Interviewer: What is the target, and where does the binder sit on it?

Designer: It is an anti-sigma factor antagonist from Streptomyces. The binder, a 119-residue nanobody, is modelled against a mostly helical surface that mixes hydrophobic and polar side chains. Every structure and outcome here is a computed prediction, with no laboratory measurement behind it.

Interviewer: The target sequence is: MTDTLRLSVRRPGPDLAVATLIGDVDLHTAPVLRADALELIETGTPRLILDLAQVDYFDSTGLSVLIGIWHAAREAGGTLVLAAVPGRLTRMLSLTGVDALLPVHATLAEALAYSGGGASG

The starting nanobody is: DVQLVESGGGLVQAGGSLRLSCAASGFTISDDYMYWGRQAPGKGREWVSGIVTNIDYIAYASSVKGRFTISRDNAKNTLYLQMNNLKPEDTALYYCAKVSLKDFDHIYWGQGTQVTVSS

Modelled complex:
Amino acid sequence: MTDTLRLSVRRPGPDLAVATLIGDVDLHTAPVLRADALELIETGTPRLILDLAQVDYFDSTGLSVLIGIWHAAREAGGTLVLAAVPGRLTRMLSLTGVDALLPVHATLAEALAYSGGGASG
Amino acid sequence: DVQLVESGGGLVQAGGSLRLSCAASGFTISDDYMYWGRQAPGKGREWVSGIVTNIDYIAYASSVKGRFTISRDNAKNTLYLQMNNLKPEDTALYYCAKVSLKDFDHIYWGQGTQVTVSS
């Protein structure tokens, strides 16, 4: 378990951001995730995709933050979508019902298609 | 101190109904994501239903849709689960849990209340 988390952000559309999480989500790093995600929502990208492919550790503090971000996104008229959640984390999301609150996709490509209303066609 | 105390479990015949209560203290339920889970003998935990009370978002597991209803009474700081048309496979220890929308310490959950459905 490390104390580091970094978000690499892209904006593929005018109100859509993709944040790739790199590192661990735990008690020490969850405030960084919350602060960065809320800023993206508040500054004009209320539709947010979190790409979790590079997340090695994710605990109940991280789940709390995800629910809070989802709540903020919905209040701003957008949504929170998760992409590339590893199988172990998928089980944690299922046990807490987080995957019933917000869309979870196996790949970033699927999450982008869902969020953009699909590619042309 | 955050505390969640479940009640209302018991023995009921198949087709019957029970209403579970989850009395919360140490926080205001209107500010949180709250959910009911259950654990059947020899099985893992299963999510049943959740509510984000300040935006009235409610979700159910497919196995209970149409039979169970989650609700709350903010004045009593209490979460409820109305369970209708109960089946023997609903037999489990039912617990409530909360996740803070402002704080992100961890998930808090109670000790649960036993529901036993006889055939």
């Amino acid at each position: 378990m490390t104390d580091t988390l970094r978000l690499s952000v892209r904006r593929p559309g005018p109100d859509l951001a993709v944040a790739t999480l790199i590192g661990d989500v735990d008690l020490h790093t969850a405030p960084v995730l919350r602060a960065d995600a809320l800023e993206l929502i508040e500054t004009g990208t209320p539709r947010l995709i979190l790409d979790l492919a590079q997340v090695d550790y994710f605990d109940s503090t991280g789940l709390s933050v995800l629910i809070g971000i989802w709540h903020a996104a919905r209040e701003a008229g957008g949504t929170l979508v998760l992409a590339a959640v590893p199988g172990r984390l998928t089980r944690m999301l299922s046990l807490t019902g987080v995957d019933a609150l917000l869309p979870v996709h196996a790949t970033l490509a699927e999450a982008l298609a869902y969020s953009g209303g699909g590619a042309s066609g | 101190d955050v505390q969640l105390v479940e009640s209302g479990g018991g023995l009921v015949q198949a087709g019957g109904s029970l209403r579970l209560s989850c009395a919360a203290s140490g926080f205001t339920i209107s500010d949180d994501y709250m959910y009911w889970g259950r654990q059947a003998p020899g099985k893992g935990r299963e999510w049943v239903s959740g509510i984000v009370t300040n935006i009235d978002y409610i979700a159910y597991a497919s196995s209970v849709k149409g039979r169970f209803t989650i609700s709350r009474d903010n004045a009593k700081n209490t979460l409820y689960l109305q369970m209708n048309n109960l089946k023997p496979e609903d037999t489990a220890l039912y617990y409530c849990a909360k996740v803070s929308l402002k704080d992100f310490d961890h998930i808090y959950w109670g000790q649960g209340t036993q529901v036993t459905v006889s055939s």

How do they meet?

Designer: Numbering runs sequentially along each chain, not by an antibody scheme. CDR1 and framework Trp47 cover the area around target Thr96. CDR2 faces target Trp70 and His71, while CDR3 lies along the target helix bearing Thr61, Ser64 and Ile67. Each design is made from, and compared with, the best so far, called the incumbent.

Interviewer: Take p.Tyr33Trp with p.Val99Ile. Binder Tyr33 rests against target Ile67 and Leu101 and hydrogen-bonds to the Thr96 backbone, while binder Val99 touches target Ser64 and Ile67. What happens?

Designer: The modelled interface deteriorates sharply, and the nanobody cannot be placed reliably. Larger side chains may crowd the site, but the two effects cannot be separated.

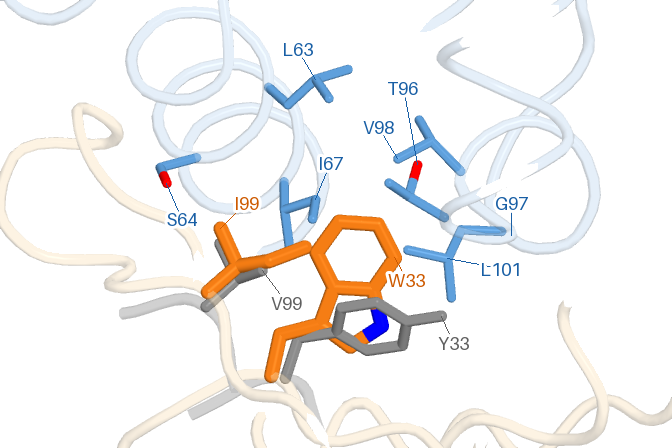
Mutations p.Tyr33Trp and p.Val99Ile are overlaid on the incumbent's pose, with old side chains gray, new ones orange and target residues, including Ile67 and Thr96, blue. The close-ups each come from a single predicted structure, whose polar contacts are dashed; a bond that most other predictions lack is treated as absent in the text.

Interviewer: In CDR3, Phe104 contacts target Ala30, Pro31, Arg34, Thr61 and Val65, and its backbone hydrogen-bonds to Thr61. What about p.Phe104Asn?

Designer: It is predicted to be very harmful, leaving no dependable pose. A small polar amide probably cannot fill the largely nonpolar patch the ring covers.

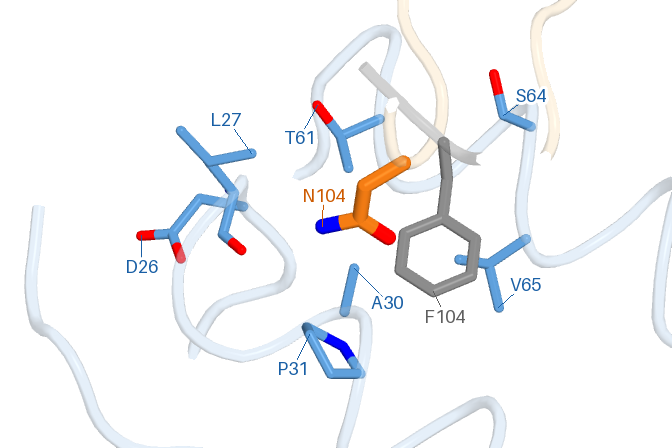
Here p.Phe104Asn is overlaid on the incumbent's pose near target Pro31, Thr61 and Val65.

Interviewer: And p.Lys102Asp, where the CDR3 lysine only grazes target Arg34?

Designer: The modelled interface deteriorates. Aspartate finds no stable partner, despite the opposite charge nearby. Binder Val99 also loses target Ser64, and binder Phe104 loses target Ala30 and Pro31, suggesting that the loop shifts.

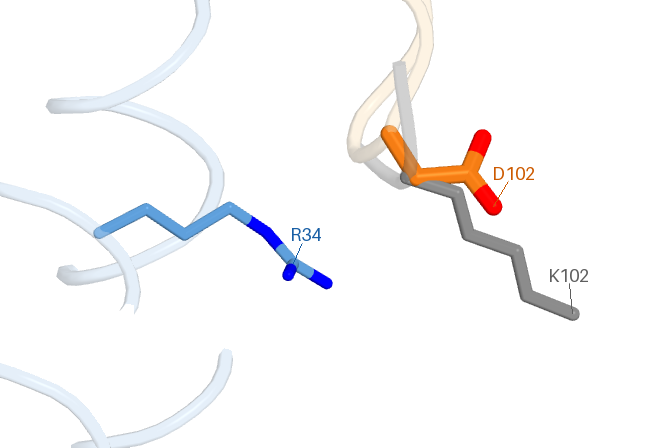
Mutation p.Lys102Asp appears beside target Arg34.

Interviewer: How about p.Val99Asn with p.Ser100Asn? The valine sits against target Ser64 and Ile67, and the serine brushes Ser64.

Designer: The pair is predicted to be harmful, and the binder's placement becomes uncertain. Burying polar amides may be costly, though neither mutation is isolated.

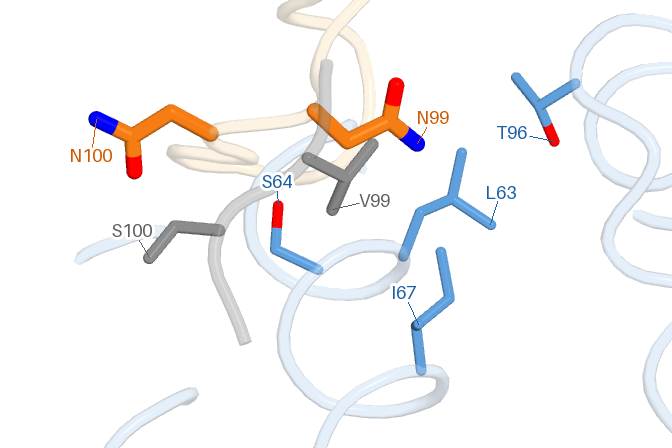
Mutations p.Val99Asn and p.Ser100Asn are superimposed on the incumbent's pose near target Ser64 and Ile67.

Interviewer: Ala59 in CDR2 has only a glancing contact with target Ala100. What does p.Ala59Gly do?

Designer: The modelled interface deteriorates greatly, with no trustworthy pose. So slight a contact does not explain that, although glycine might loosen the local backbone.

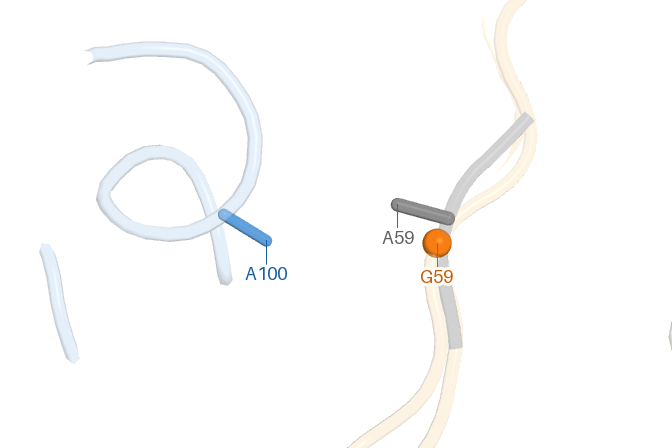
Mutation p.Ala59Gly is shown with target Ala100.

Interviewer: The binder's own Leu101, in CDR3, leans on target Ile67 and His71. How does p.Leu101Lys fare?

Designer: It is predicted to be harmful. No clear arrangement emerges, plausibly because a charged side chain is a poor partner for target Ile67.

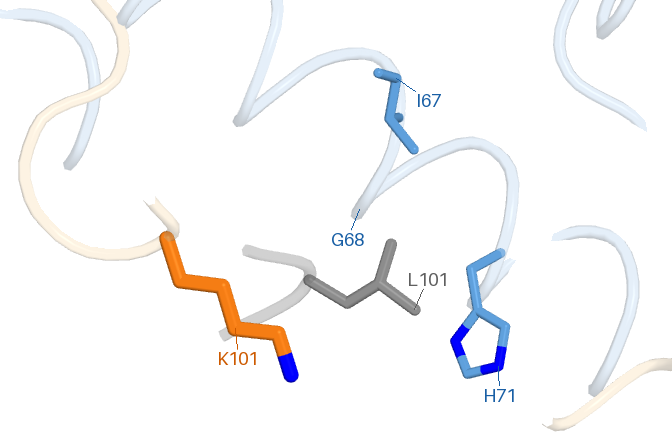
Here p.Leu101Lys is laid over the incumbent's pose beside target Ile67 and His71.

Interviewer: Consider p.Tyr57Gln with p.Ile58Thr in CDR2. The tyrosine touches target Trp70 and Leu101 and hydrogen-bonds to the Ala100 backbone. The isoleucine has no consistent contact.

Designer: The modelled interface improves, and this design becomes the incumbent. Gln57 keeps contact with target Trp70 and hydrogen-bonds to Arg74, while Thr58 stays unengaged. Binder Ile55 loses its packing against target Trp70 and His71, as does binder Phe104 against target Ala30. The new hydrogen bond may outweigh those losses, but either mutation could be responsible.

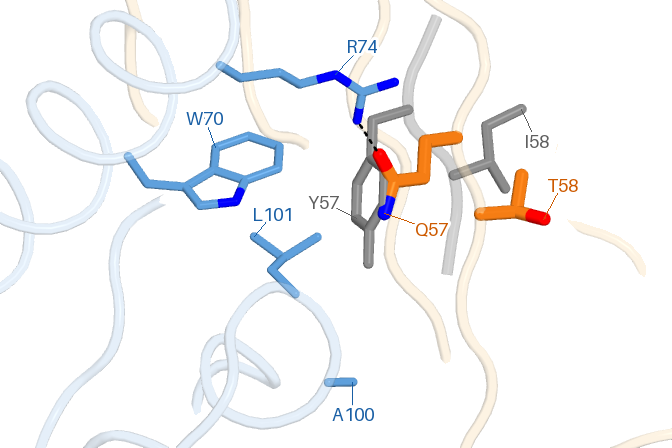
Mutations p.Tyr57Gln and p.Ile58Thr appear with target Trp70, Arg74, Ala100 and Leu101.

Interviewer: Binder Ile55 now just skims target Arg74. What comes of p.Ile55Glu?

Designer: It is predicted to be harmless but no gain, so the incumbent stays. Glutamate forms no lasting salt bridge or other contact. Binder Phe104 gains packing against target Thr61, and binder Leu101 loses target His71. Position 55 seems peripheral here.

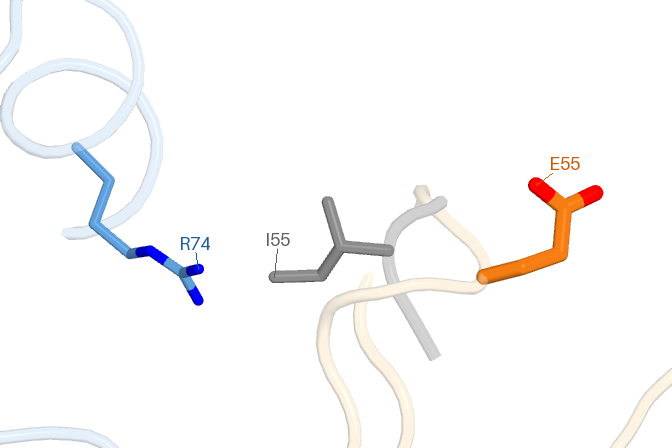
Mutation p.Ile55Glu is drawn beside target Arg74.

Interviewer: And p.Val52Phe, where the CDR2 valine nestles against target Trp70 and Leu101?

Designer: That is predicted to be severely harmful, and the complex has no convincing pose. The ring is probably too large for the space.

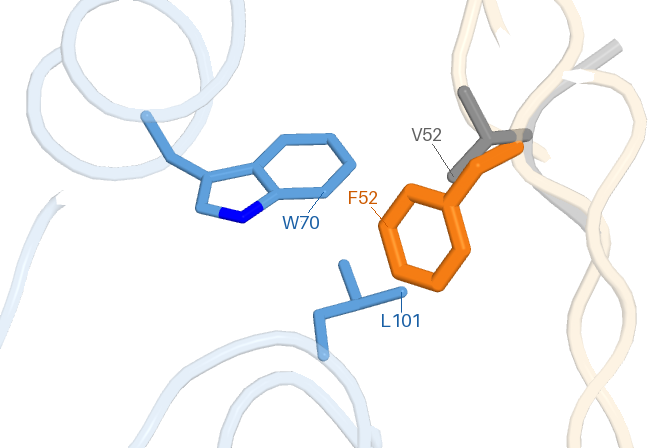
Here p.Val52Phe is overlaid on the incumbent's pose with target Trp70 and Leu101.

Interviewer: Tyr35 in CDR1 lies against target Thr96. What about p.Tyr35Leu?

Designer: The modelled interface holds about level, and the mutation is not carried forward. Leucine still touches target Thr96, though binder Leu101 loses target His71. A nonpolar contact apparently suffices.

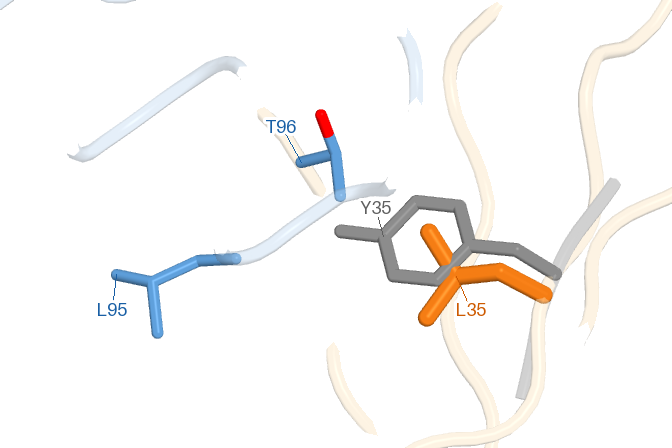
Mutation p.Tyr35Leu is shown near target Leu95 and Thr96.

Interviewer: What does p.Tyr33Thr do, given the tyrosine's contacts with target Ile67, Leu101 and the Thr96 backbone?

Designer: The modelled interface deteriorates drastically, leaving the pose unresolved. Threonine has a hydroxyl but is probably too short to reach those partners.

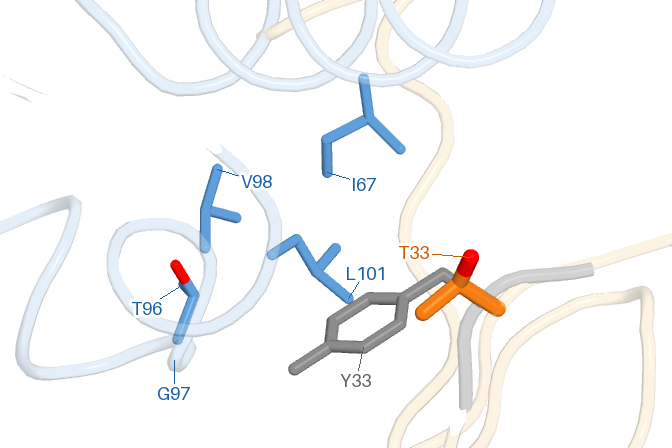
Here p.Tyr33Thr is superimposed on the incumbent's pose near target Ile67, Thr96 and Leu101.

Interviewer: And p.Tyr33Phe? It keeps the ring that meets target Ile67 and Leu101 and removes the hydroxyl.

Designer: It too is predicted to be very harmful, with no reliable placement. Since only the hydroxyl differs, the hydrogen bond to the target's Thr96 backbone looks important.

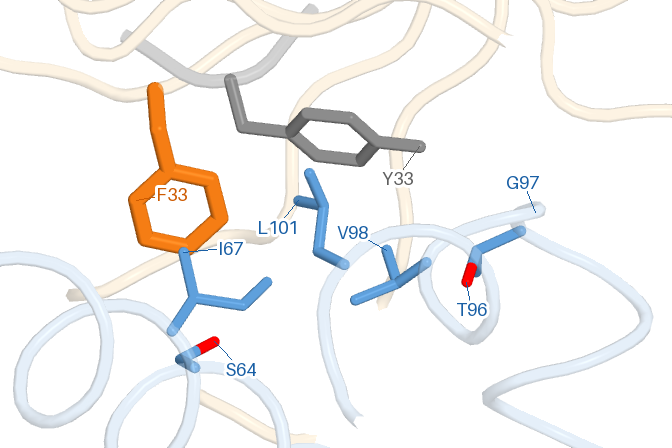
Mutation p.Tyr33Phe appears among target Ile67, Thr96 and Leu101.

Interviewer: Binder Val99 touches target Ser64 and Ile67. How does p.Val99Leu fare?

Designer: It is predicted to be helpful and joins the incumbent. Leucine packs against target Leu63 and Ser64. Binder Phe104 gains packing with target Ala30 and Thr61, while binder Leu101 loses target His71. The longer side chain may seat CDR3 better along the helix.

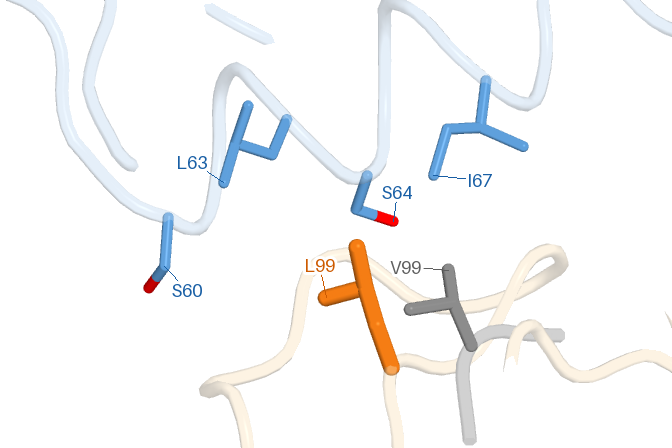
Mutation p.Val99Leu is drawn with target Ser60, Leu63, Ser64 and Ile67.

Interviewer: Asn54 in CDR2 hydrogen-bonds to target His71. What happens with p.Asn54Gly?

Designer: The modelled interface improves, giving a new incumbent. Glycine makes no persistent contact, so the contacts do not explain the gain. It may let the loop turn with less strain.

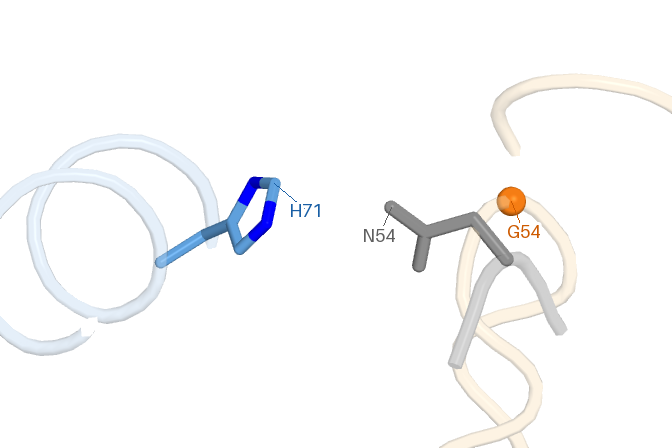
Mutation p.Asn54Gly is shown beside target His71.

Interviewer: Take p.Gln57Phe with p.Leu99Val. The glutamine touches target Trp70 and hydrogen-bonds to Arg74, and the leucine now meets target Ser60, Leu63 and Ser64.

Designer: Together they are predicted to be harmful. Phe57 contacts target Trp70, Arg74 and Leu101 without the hydrogen bond, and Val99 keeps only target Ser64. Binder Ala59 loses target Ala100, and binder Asp105 loses its backbone hydrogen bond to target Ser60. Returning to valine probably contributes, given the earlier comparison, but phenylalanine's share is unknown.

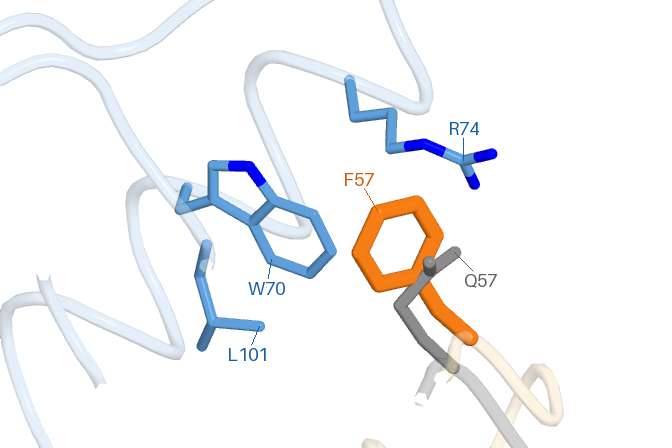
Mutation p.Gln57Phe appears with target Trp70, Arg74 and Leu101.

Interviewer: And p.Tyr33Val? The tyrosine now presses against target Ile67, Thr96 and Leu101, with its hydrogen bond intact.

Designer: The modelled interface deteriorates steeply, and no credible pose remains. Valine offers neither ring nor hydroxyl, which likely costs both packing and the bond.

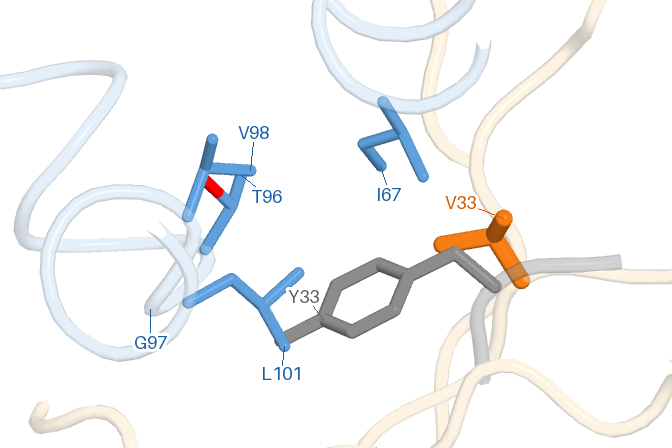
Here p.Tyr33Val is laid over the incumbent's pose near target Ile67, Thr96 and Leu101.

Interviewer: Which design is best overall?

Designer: The one carrying p.Asn54Gly, p.Tyr57Gln, p.Ile58Thr and p.Val99Leu. Its modelled interface improves greatly on the start and is predicted with confidence. Its sequence is: DVQLVESGGGLVQAGGSLRLSCAASGFTISDDYMYWGRQAPGKGREWVSGIVTGIDQTAYASSVKGRFTISRDNAKNTLYLQMNNLKPEDTALYYCAKLSLKDFDHIYWGQGTQVTVSS

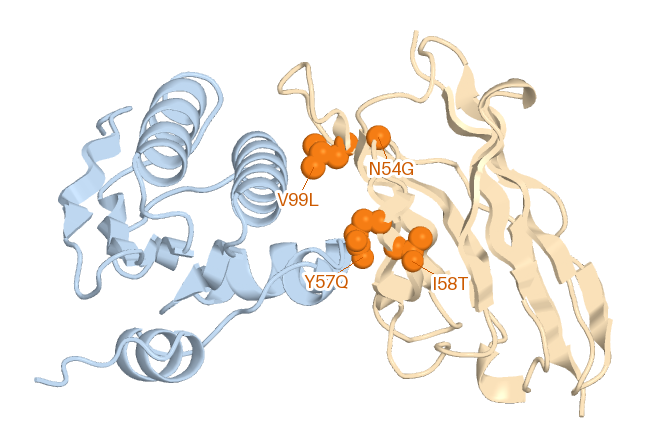
The whole final complex shows the target in pale blue and the binder in pale orange, with side chains that differ from the start as orange spheres.

Interviewer: So what does this target want from a binder?

Designer: The predictions favor tyrosine at binder position 33, with its ring against target Ile67 and Leu101 and its hydroxyl at the Thr96 backbone, which binder Trp47 also engages. They favor a hydrophobic CDR3, with Leu99 reaching target Leu63, the binder's Leu101 against target Ile67, and Phe104 over the patch around target Pro31 and Val65. In CDR2 they prefer compact Val52 beside target Trp70, glycine at 54, and Gln57, accompanied by Thr58, hydrogen-bonding to target Arg74.

Binder position 35 tolerates leucine, and 55 tolerates glutamate. The predictions argue against replacing Tyr33, a bulky ring at 52, glycine at 59, aspartate at 102, and polar or charged substitutes for the hydrophobic contacts of CDR3.